Designing an antibody Fv against the putative HNH nuclease YajD

An isoleucine on a target loop, flanked by a second isoleucine and a glutamate, was the most distinctive residue of this site on YajD, a putative HNH nuclease from Clostridium perfringens. All structures and binding outcomes were computed with a model, and none was measured.

Target sequence: MIYTICGKCGDKIKVGTKCERCTKEAYRQYKHYRKDKREQQFYANNQWKTLSEIIKRRYLGMCLNCWDKGIIEMCTTTHHIIELKEDWNRRLDKDNLIPLCTRCHQKIHNEYKNNKAIEQARLRDILKKYKETYKL

Starting Fv: VH: EVQLQQSGAELVKPGASVKLSCTASGFTFTDTPFHWVKQRPEQGLEWIGRIVSEDGNTRYDPKFQGKATITADTSSNSAYLQVSSLTSEDTAVYYCARIERGRPAYGYWGQGTSVTVSS VL: DIQMTQTTSSLSASLGDRVTISCRASQDIYKLLNWYQQKPDGTVKLLIYYADRLDSGVPSRFSGSGSGTDYSLTISNLEQEDVATYFCQQVLPFPSTFGGGTKLEIK

Predicted complex (target, then binder):
């Protein structure tokens, strides 16, 4: 059995075979690229734009994070509580969607970096409180 | 008991400015906005704007941009409305109001402050 | 901006009557409409929020209805204390706007 060195990573490999380490890395990069493109296409799609407007109207055009603080503020975006990269199957789930103003959306994205699971639970609780308050 | 107490009546000359106050007591939320509403004699109600007292964030009806300035003081749980360059059109009763908790409605109103602009 | 119209500026009725006050929005406001009562002394109080929900402590003879652009406030069994001016309000989008008011008097 004759061996050579992978020209990219330096691992010992059999002549005539693909480097296992580089193949795994190339596949990982390809998966990231596909997820990014899939997200871009989703947000550009008319199905999403229609659902986003339905969600905003369901919640009276309000930022629900502001509503929870007693502040009346217009929403500007419909936020996915469980992100598209986390669970693609929830991308159209109405219970995974919360309208936010620009300021709250930025704050929540920053909080996701610190403790995503806690912030996601907080947002789900806001939806629950709103639905109970307005009997939705 | 939850109350919004407004400052007393003002008689002012054209061209001057006036600063009205609204003080909240009995509220448990300090970040609930103060809203200001104008009512001219024999007229309806006009929303002027609001302030989130915690961070000073304001919104105004464009009609009042440059005419009205809303400020707040969180330590006294108060908001202020300054109306500048007064004319007879500024003669009105000015109300402060706050949102009913969990509702998109003014559940709490001050008693109103009468401002009369006379030459 | 959304224009709120109350076409009836004053209204006269007898004790015990049922009266209806109308309010029309210049576009759909999705029931985000409130009703306020202003007493002759200037005191303002919330009656109805979200088109048809009574505020706490408001007598059940008050009711609200409507959707889209057309809304109404109904007072059944009119009482002397109901002498007031009634305003509708659209809350969002900003700026929030009010109807011109309907003054209710007892004959």
């Amino acid at each position: 059995m004759i061996y050579t060195i992978c020209g990219k990573c330096g691992d010992k490999i059999k002549v005539g075979t693909k480097c296992e380490r580089c193949t795994k890395e190339a596949y990982r990069q390809y998966k990231h690229y596909r997820k990014d493109k899939r997200e871009q296409q989703f947000y550009a799609n008319n199905q999403w734009k229609t659902l986003s407007e339905i969600i905003k109207r369901r919640y009276l055009g309000m930022c629900l994070n502001c509503w929870d603080k007693g502040i009346i503020e217009m929403c500007t975006t419909t936020h996915h509580i469980i992100e598209l990269k986390e669970d693609w199957n929830r991308r159209l789930d109405k219970d995974n969607l919360i309208p936010l103003c620009t300021r709250c959306h930025q704050k929540i994205h920053n909080e996701y970096k610190n403790n995503k699971a806690i912030e996601q639970a907080r947002l789900r609780d806001i939806l629950k409180k709103y639905k109970e308050t307005y009997k939705l | 008991e939850v109350q919004l107490q407004q400052s007393g009546a003002e008689l002012v000359k054209p061209g001057a400015s006036v600063k009205l106050s609204c003080t909240a007591s009995g509220f448990t939320f300090t970040d609930t906005p103060f809203h200001w509403v104008k009512q001219r004699p024999e007229q309806g109600l006009e929303w002027i704007g609001r302030i989130v007292s915690e961070d000073g964030n304001t919104r105004y009806d464009p009609k009042f941009q440059g005419k009205a300035t809303i400020t707040a003081d969180t330590s006294s749980n108060s908001a202020y409305l300054q109306v500048s360059s007064l004319t007879s059109e500024d003669t009105a009763v000015y109300y402060c109001a706050r949102i009913e908790r969990g509702r998109p409605a003014y559940g709490y109103w001050g008693q109103g402050t009468s401002v009369t602009v006379s030459s | 901006d959304i224009q709120m119209t109350q076409t009836t500026s004053s209204l006269s009725a007898s004790l015990g009557d049922r009266v209806t006050i109308s309010c029309r929005a210049s576009q759909d406001i999705y029931k985000l409409l409130n009703w306020y009562q202003q007493k002759p002394d200037g005191t303002v109080k919330l009656l109805i929020y979200y088109a048809d929900r009574l505020d706490s402590g408001v007598p059940s003879r008050f009711s609200g209805s409507g959707s889209g652009t057309d809304y109404s406030l109904t007072i059944s069994n009119l009482e002397q204390e109901d002498v007031a001016t009634y305003f509708c309000q659209q809350v969002l989008p900003f700026p929030s706007t009010f109807g011109g008011g309907t003054k209710l008097e007892i004959k």

The prefixes H: and L: mark the antibody's heavy and light chains, and unprefixed residues belong to the target. Numbering is sequential along each chain. At the outset, the loop isoleucine, Ile72, lay against H:Ile99, L:Val91, L:Leu92 and L:Phe94, while its neighbor Glu73 formed salt bridges with H:Arg50 and H:Arg59. Each variant was built on and compared with the working design, the best one so far.

1. H:Pro104Leu replaced a CDR-H3 proline that only grazed Met62, Ile72 and Tyr134. Predicted binding improved, and the variant became the working design. The leucine packed against Met62, Trp67 and Ile72, probably because its longer side chain reached a hydrophobic patch that the compact proline could not.

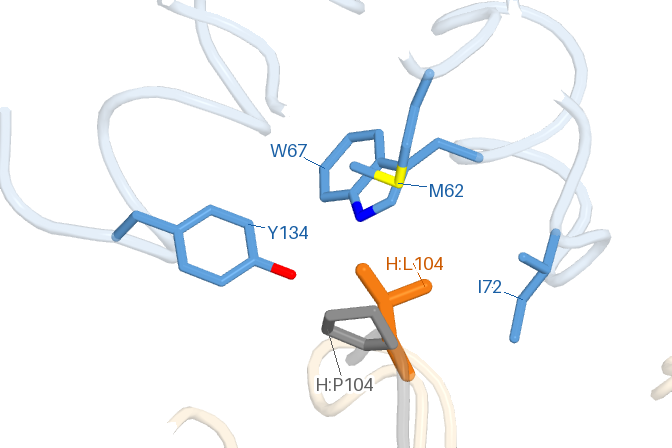
H:Pro104Leu is shown with Met62, Trp67, Ile72 and Tyr134, with the old side chain in gray, the new one in orange and target residues in blue. Throughout, dashed lines are the polar contacts of just the one model drawn; only those that persist from model to model count as bonds in the text.

2. H:Asn57His changed a CDR-H2 residue that rested on the target's Arg103. Modelled binding after the mutation was about the same, so the asparagine stayed. The histidine kept that contact and added a hydrogen bond to Arg103, while H:Arg101 gained one to the Asp68 backbone. Such bonds may gain little when they merely replace bonds to water.

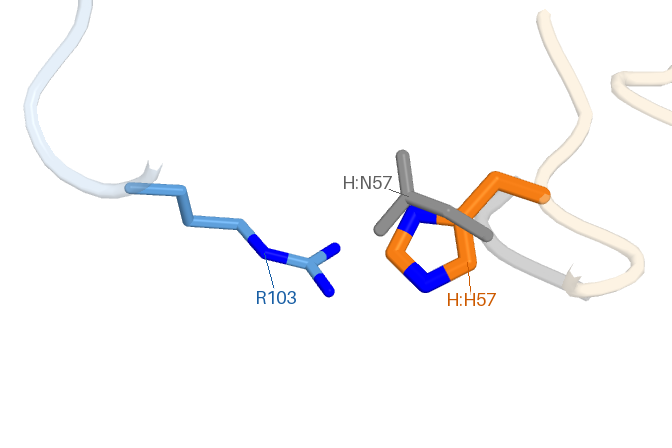
H:Asn57His is shown with the target's Arg103.

3. H:Arg101Glu reversed the charge of a CDR-H3 residue that lay against Lys69 and hydrogen-bonded to its backbone. Predicted affinity fell relative to the working design, and the arginine was retained. The glutamate formed a salt bridge with Lys129 but sat close to the similarly charged Asp68. H:Gly102 also lost its backbone hydrogen bond to Tyr134, and H:Leu104 lost contact with Ile72. Repulsion and a disturbed loop probably outweighed the new ion pair.

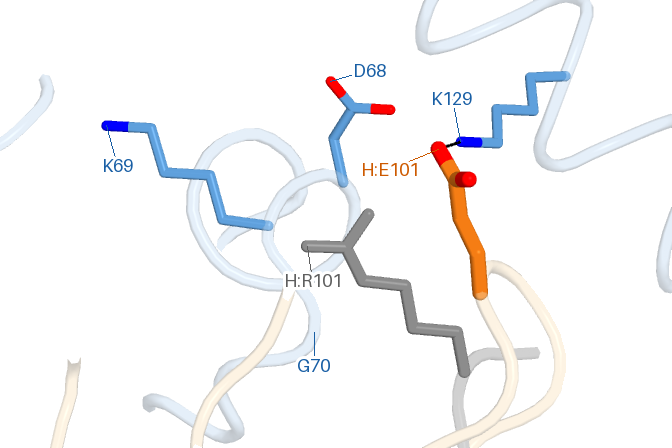
H:Arg101Glu is shown with Asp68, Lys69, Gly70 and Lys129.

4. This variant combined H:Asn57Ile, H:Ile99Leu, H:Leu104Phe and L:Leu32Lys. H:Asn57 had touched Arg103, H:Ile99 had touched Ile72, H:Leu104 had covered Met62, Trp67 and Ile72, and L:Leu32 had met Leu60. Calculations indicated that the set disfavored complex formation, and it was dropped. All those contacts survived, while the phenylalanine added Ile71 and the lysine hydrogen-bonded to the Leu60 backbone. A crowded ring or a charge beside a nonpolar surface might have been costly, but the effects could not be separated.

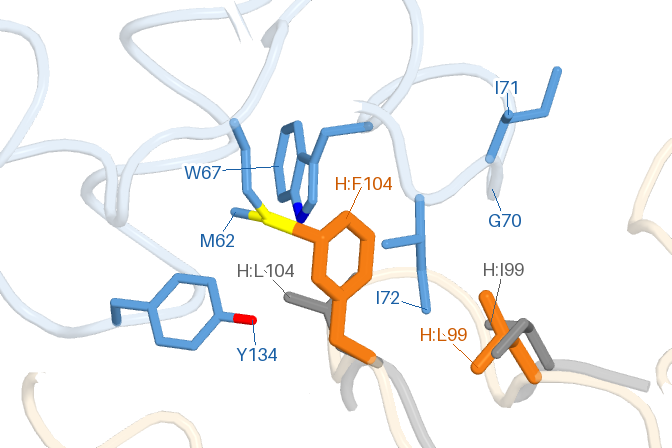
H:Leu104Phe and H:Ile99Leu are shown with Met62, Trp67, Ile71 and Ile72.

5. H:Pro33Gly, H:Asn57Tyr, H:Ile99Thr and L:Leu32Phe altered residues that contacted Ile71, Arg103, Ile72 and Leu60, respectively. Adding them was expected to make binding tighter, and all four were carried forward. The glycine made no lasting contact, the tyrosine lay on Arg103, and the phenylalanine spanned Leu60 and Met62. The threonine still touched Ile72 and hydrogen-bonded to the Gly70 backbone. Elsewhere, H:Asp55 gained a salt bridge with Lys107 and H:Arg50 a hydrogen bond to the Ile72 backbone, although H:Gly102 lost its bond to Tyr134. Broader packing and added polar contacts plausibly helped, but no single mutation could be credited.

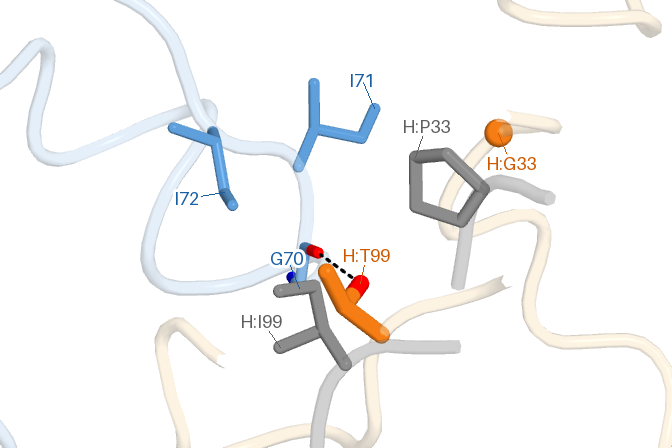
H:Ile99Thr and H:Pro33Gly are shown with Gly70, Ile71 and Ile72.

6. H:Leu104Phe was next made alone, replacing the leucine set against Met62, Trp67 and Ile72. In simulations of the complex, the variant was predicted to bind far less favorably than the working design, and the leucine stayed. The ring kept those partners and added Gly70 and Ile71, but H:Thr99 lost Ile72, H:Thr32 lost Gly70, and H:Arg101 lost its hydrogen bond to the Asp68 backbone. Despite some new contacts nearby, the ring was probably too bulky to fit without displacing its neighbors.

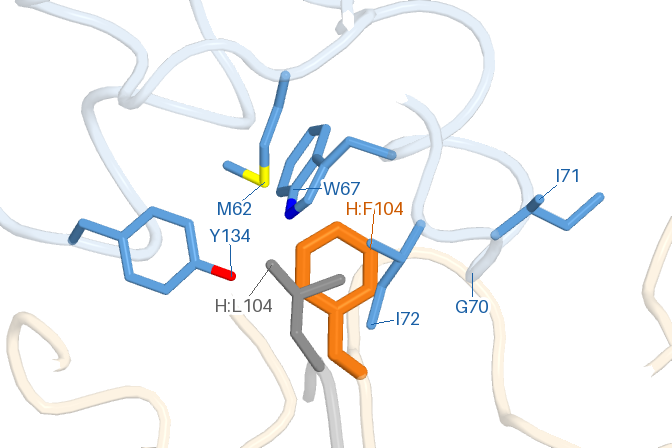
H:Leu104Phe is shown with Met62, Trp67, Gly70, Ile71 and Ile72.

7. H:Thr32Asn, H:Arg59Asp, H:Gly102Thr and L:Phe94Val were introduced together. H:Thr32 had touched Gly70, H:Arg59 had paired with Glu73, H:Gly102 had brushed Thr133 and Tyr134, and L:Phe94 had covered Ile72, Glu73 and Met74. Predicted binding worsened sharply, and the variant was discarded. The model could not place the antibody reliably, so no new contacts could be described. Putting an acid where an arginine had faced Glu73 was one plausible cause.

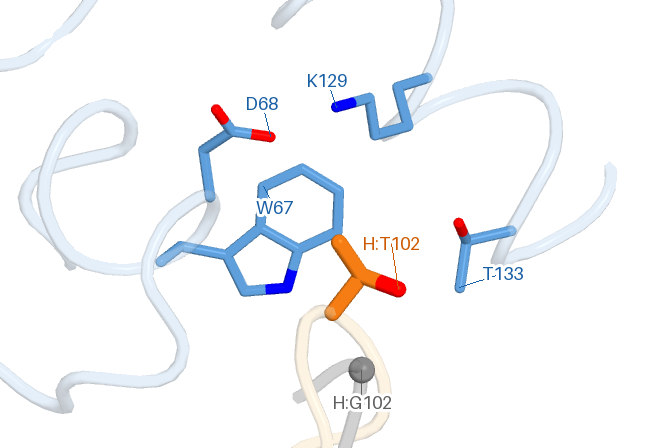
H:Gly102Thr is shown with Trp67, Asp68, Lys129 and Thr133.

8. H:Gly102Arg put a long, charged side chain on the glycine that skimmed Thr133 and Tyr134. Computed binding afterward was stronger, and this became the working design. The arginine packed against Trp67, Asp68 and Lys129, formed a salt bridge with Asp68, and made a backbone-to-backbone hydrogen bond with Trp67. Its length and its pairing with the acid apparently outweighed the nearby positive charge of Lys129.

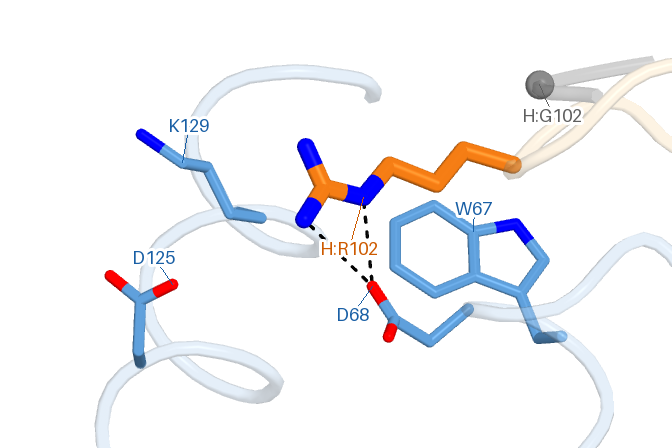
H:Gly102Arg is shown with Trp67, Asp68, Asp125 and Lys129.

9. This variant carried H:Arg50Tyr, H:Arg59Tyr, H:Arg101Ser and L:Phe94Tyr. H:Arg50 and H:Arg59 had formed salt bridges with Glu73, H:Arg101 had formed one with Asp68, and L:Phe94 had lain across Ile72, Glu73 and Met74. Predicted affinity fell steeply, and the set was rejected. H:Tyr50 hydrogen-bonded to Glu73, H:Ser101 to the Asp68 backbone and L:Tyr94 to the Ile72 backbone, while H:Tyr59 found no stable partner. Neutral hydrogen bonds were probably poor substitutes for the lost salt bridges, though no mutation was isolated.

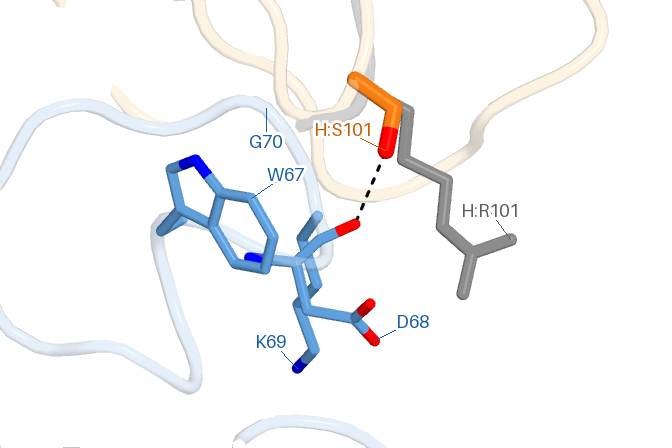
H:Arg101Ser is shown with Trp67, Asp68, Lys69 and Gly70.

10. H:Tyr57Phe removed the hydroxyl from the ring lying on Arg103. Calculations indicated that the mutation was roughly neutral toward complex formation, and the tyrosine remained. The phenylalanine packed against the same arginine, suggesting that the hydroxyl contributed little.

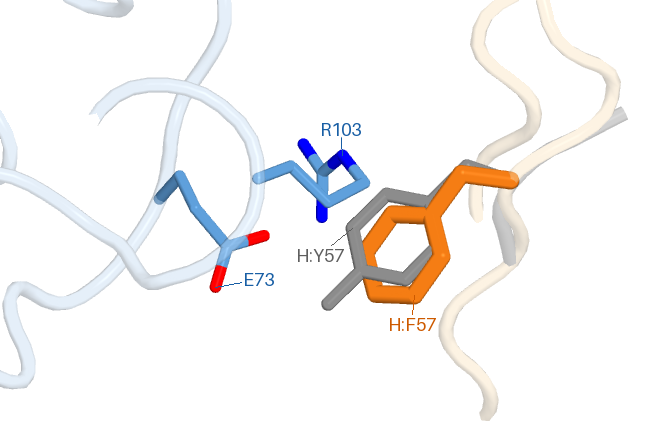
H:Tyr57Phe is shown with the target's Glu73 and Arg103.

11. H:Val52Ile lengthened a CDR-H2 side chain in contact with Ile71. The addition was expected to leave binding about the same, so the valine was kept. The isoleucine also touched only Ile71, and its extra carbon apparently found little more surface to bury.

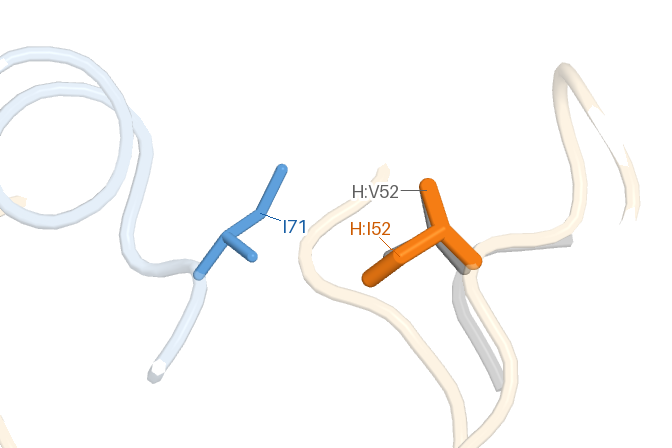
H:Val52Ile is shown with Ile71.

12. H:His35Phe replaced a histidine that had only marginal contact with Ile72. In simulations, the variant was predicted to bind less favorably than the working design, and it was set aside. The phenylalanine hardly reached Gly70. Meanwhile H:Thr99 and L:Leu92 lost Ile72, the latter gaining Leu60, and L:Phe94 lost Glu73. The histidine may therefore have helped position the residues around the target loop.

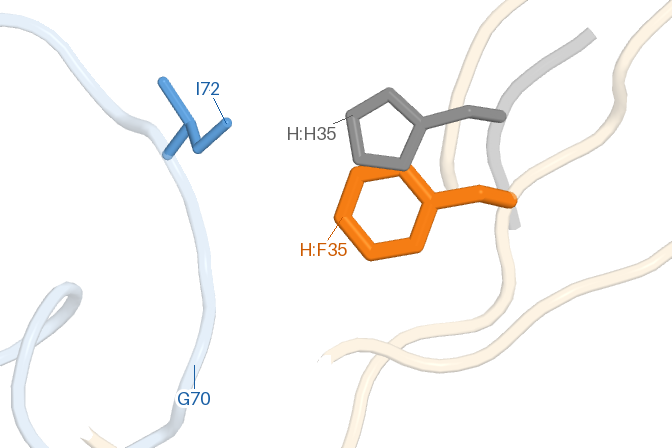
H:His35Phe is shown with Gly70 and Ile72.

13. L:Pro93Thr changed a CDR-L3 proline that had no persistent contact with the target. Modelled binding improved, and the variant became the working design. The threonine only brushed Ile72 and Met74, so its own contacts did not explain the gain. Elsewhere, H:Arg50 traded its hydrogen bond to Ile72 for packing on Ile71, H:Thr99 shifted from Ile72 to Gly70, and H:Arg102 gained a backbone hydrogen bond with Asp68 as H:Arg101 lost one. Removing the rigid proline may have let the interface settle differently.

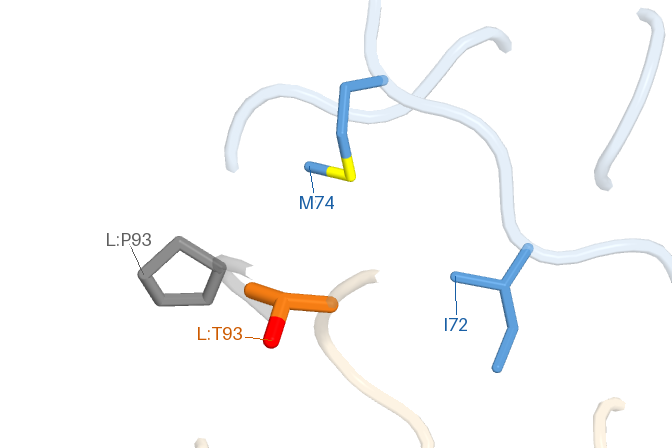
L:Pro93Thr is shown with Ile72 and Met74.

14. H:Arg59Val, H:Glu100Asn, H:Arg103Thr and L:Thr93Ile came as a group. H:Arg59 had paired with Glu73, while the others made only glancing contacts: H:Glu100 with Lys69 and Gly70, H:Arg103 with Gly70, and L:Thr93 with Ile72 and Met74. Predicted binding after these mutations was much weaker, and none was kept. The valine and isoleucine made no stable contact, and the asparagine and threonine stayed peripheral. The lost salt bridge was the clearest suspect, although H:Arg59 was never mutated alone.

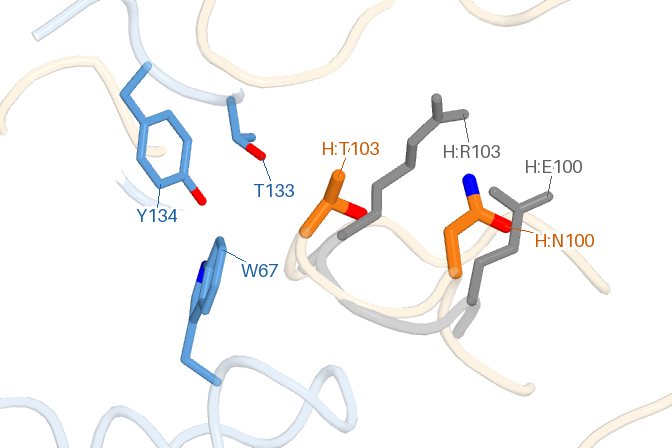
H:Arg103Thr and H:Glu100Asn are shown with Trp67, Thr133 and Tyr134.

15. This variant combined H:Thr32Met, H:Val52Phe, L:Phe32Val and L:Phe94Gly. H:Thr32 had grazed Lys69, H:Val52 had met Ile71, L:Phe32 had covered Leu60, Met62 and Tyr134, and L:Phe94 had lightly touched Ile72 and Met74. Computed affinity fell, so the working design stood. The methionine packed against Lys69 and H:Phe52 against Lys69 and Ile71, but the valine retained only Met62 and the glycine scarcely met Ile72. L:Arg53 also came near the similarly charged Lys135. Lost aromatic coverage may have outweighed the added packing, though the causes could not be separated.

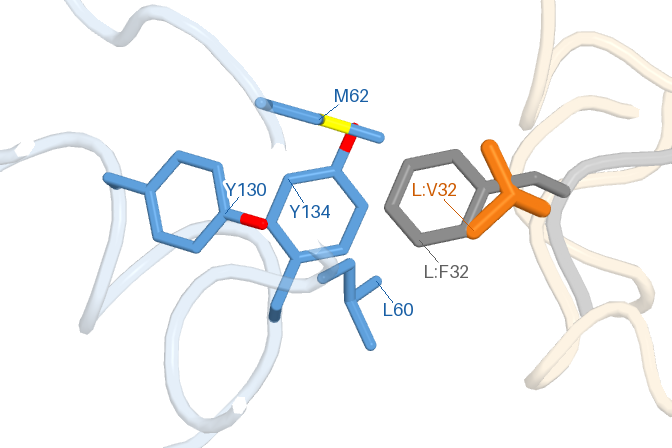
L:Phe32Val is shown with Leu60, Met62, Tyr130 and Tyr134.

The best design overall was variant 13, which carried H:Pro33Gly, H:Asn57Tyr, H:Ile99Thr, H:Gly102Arg, H:Pro104Leu, L:Leu32Phe and L:Pro93Thr. It was predicted to bind far better than the starting Fv, with a confidently modelled interface.

Final Fv: VH: EVQLQQSGAELVKPGASVKLSCTASGFTFTDTGFHWVKQRPEQGLEWIGRIVSEDGYTRYDPKFQGKATITADTSSNSAYLQVSSLTSEDTAVYYCARTERRRLAYGYWGQGTSVTVSS VL: DIQMTQTTSSLSASLGDRVTISCRASQDIYKFLNWYQQKPDGTVKLLIYYADRLDSGVPSRFSGSGSGTDYSLTISNLEQEDVATYFCQQVLTFPSTFGGGTKLEIK

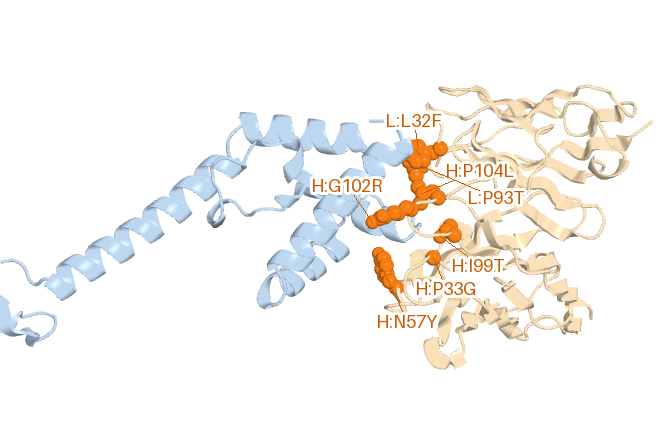
The whole final complex is shown with the target in pale blue, the antibody in pale orange and the side chains that differ from the start as orange spheres.

The predictions favored a hydrophobic center bordered by matched charges. At H:104 they preferred leucine to proline or phenylalanine for the patch formed by Met62, Trp67, Ile71 and Ile72. Valines at H:52 and L:91 covered Ile71 and Ile72, and isoleucine served about equally well at H:52. The best design also had an aromatic ring at L:32 over Leu60, Met62 and Tyr134, and a threonine at H:99 bonded to the Gly70 backbone, though both arrived as part of a group.

Around this center, the predictions favored arginines facing the target's acids: H:50 and H:59 at Glu73, H:101 at Asp68, and H:102 at Asp68 and Asp125. The evidence was direct for H:101 and H:102, but came only from combined mutations for the other two. H:Asp55 complemented the target's Arg103 and Lys107, while H:57 accepted either tyrosine or phenylalanine against Arg103. Threonine was preferred to proline at L:93, probably for indirect reasons. The changes to avoid, according to the predictions, were an acid at H:101, phenylalanine at H:35 or H:104, and combinations that removed the arginines at Glu73.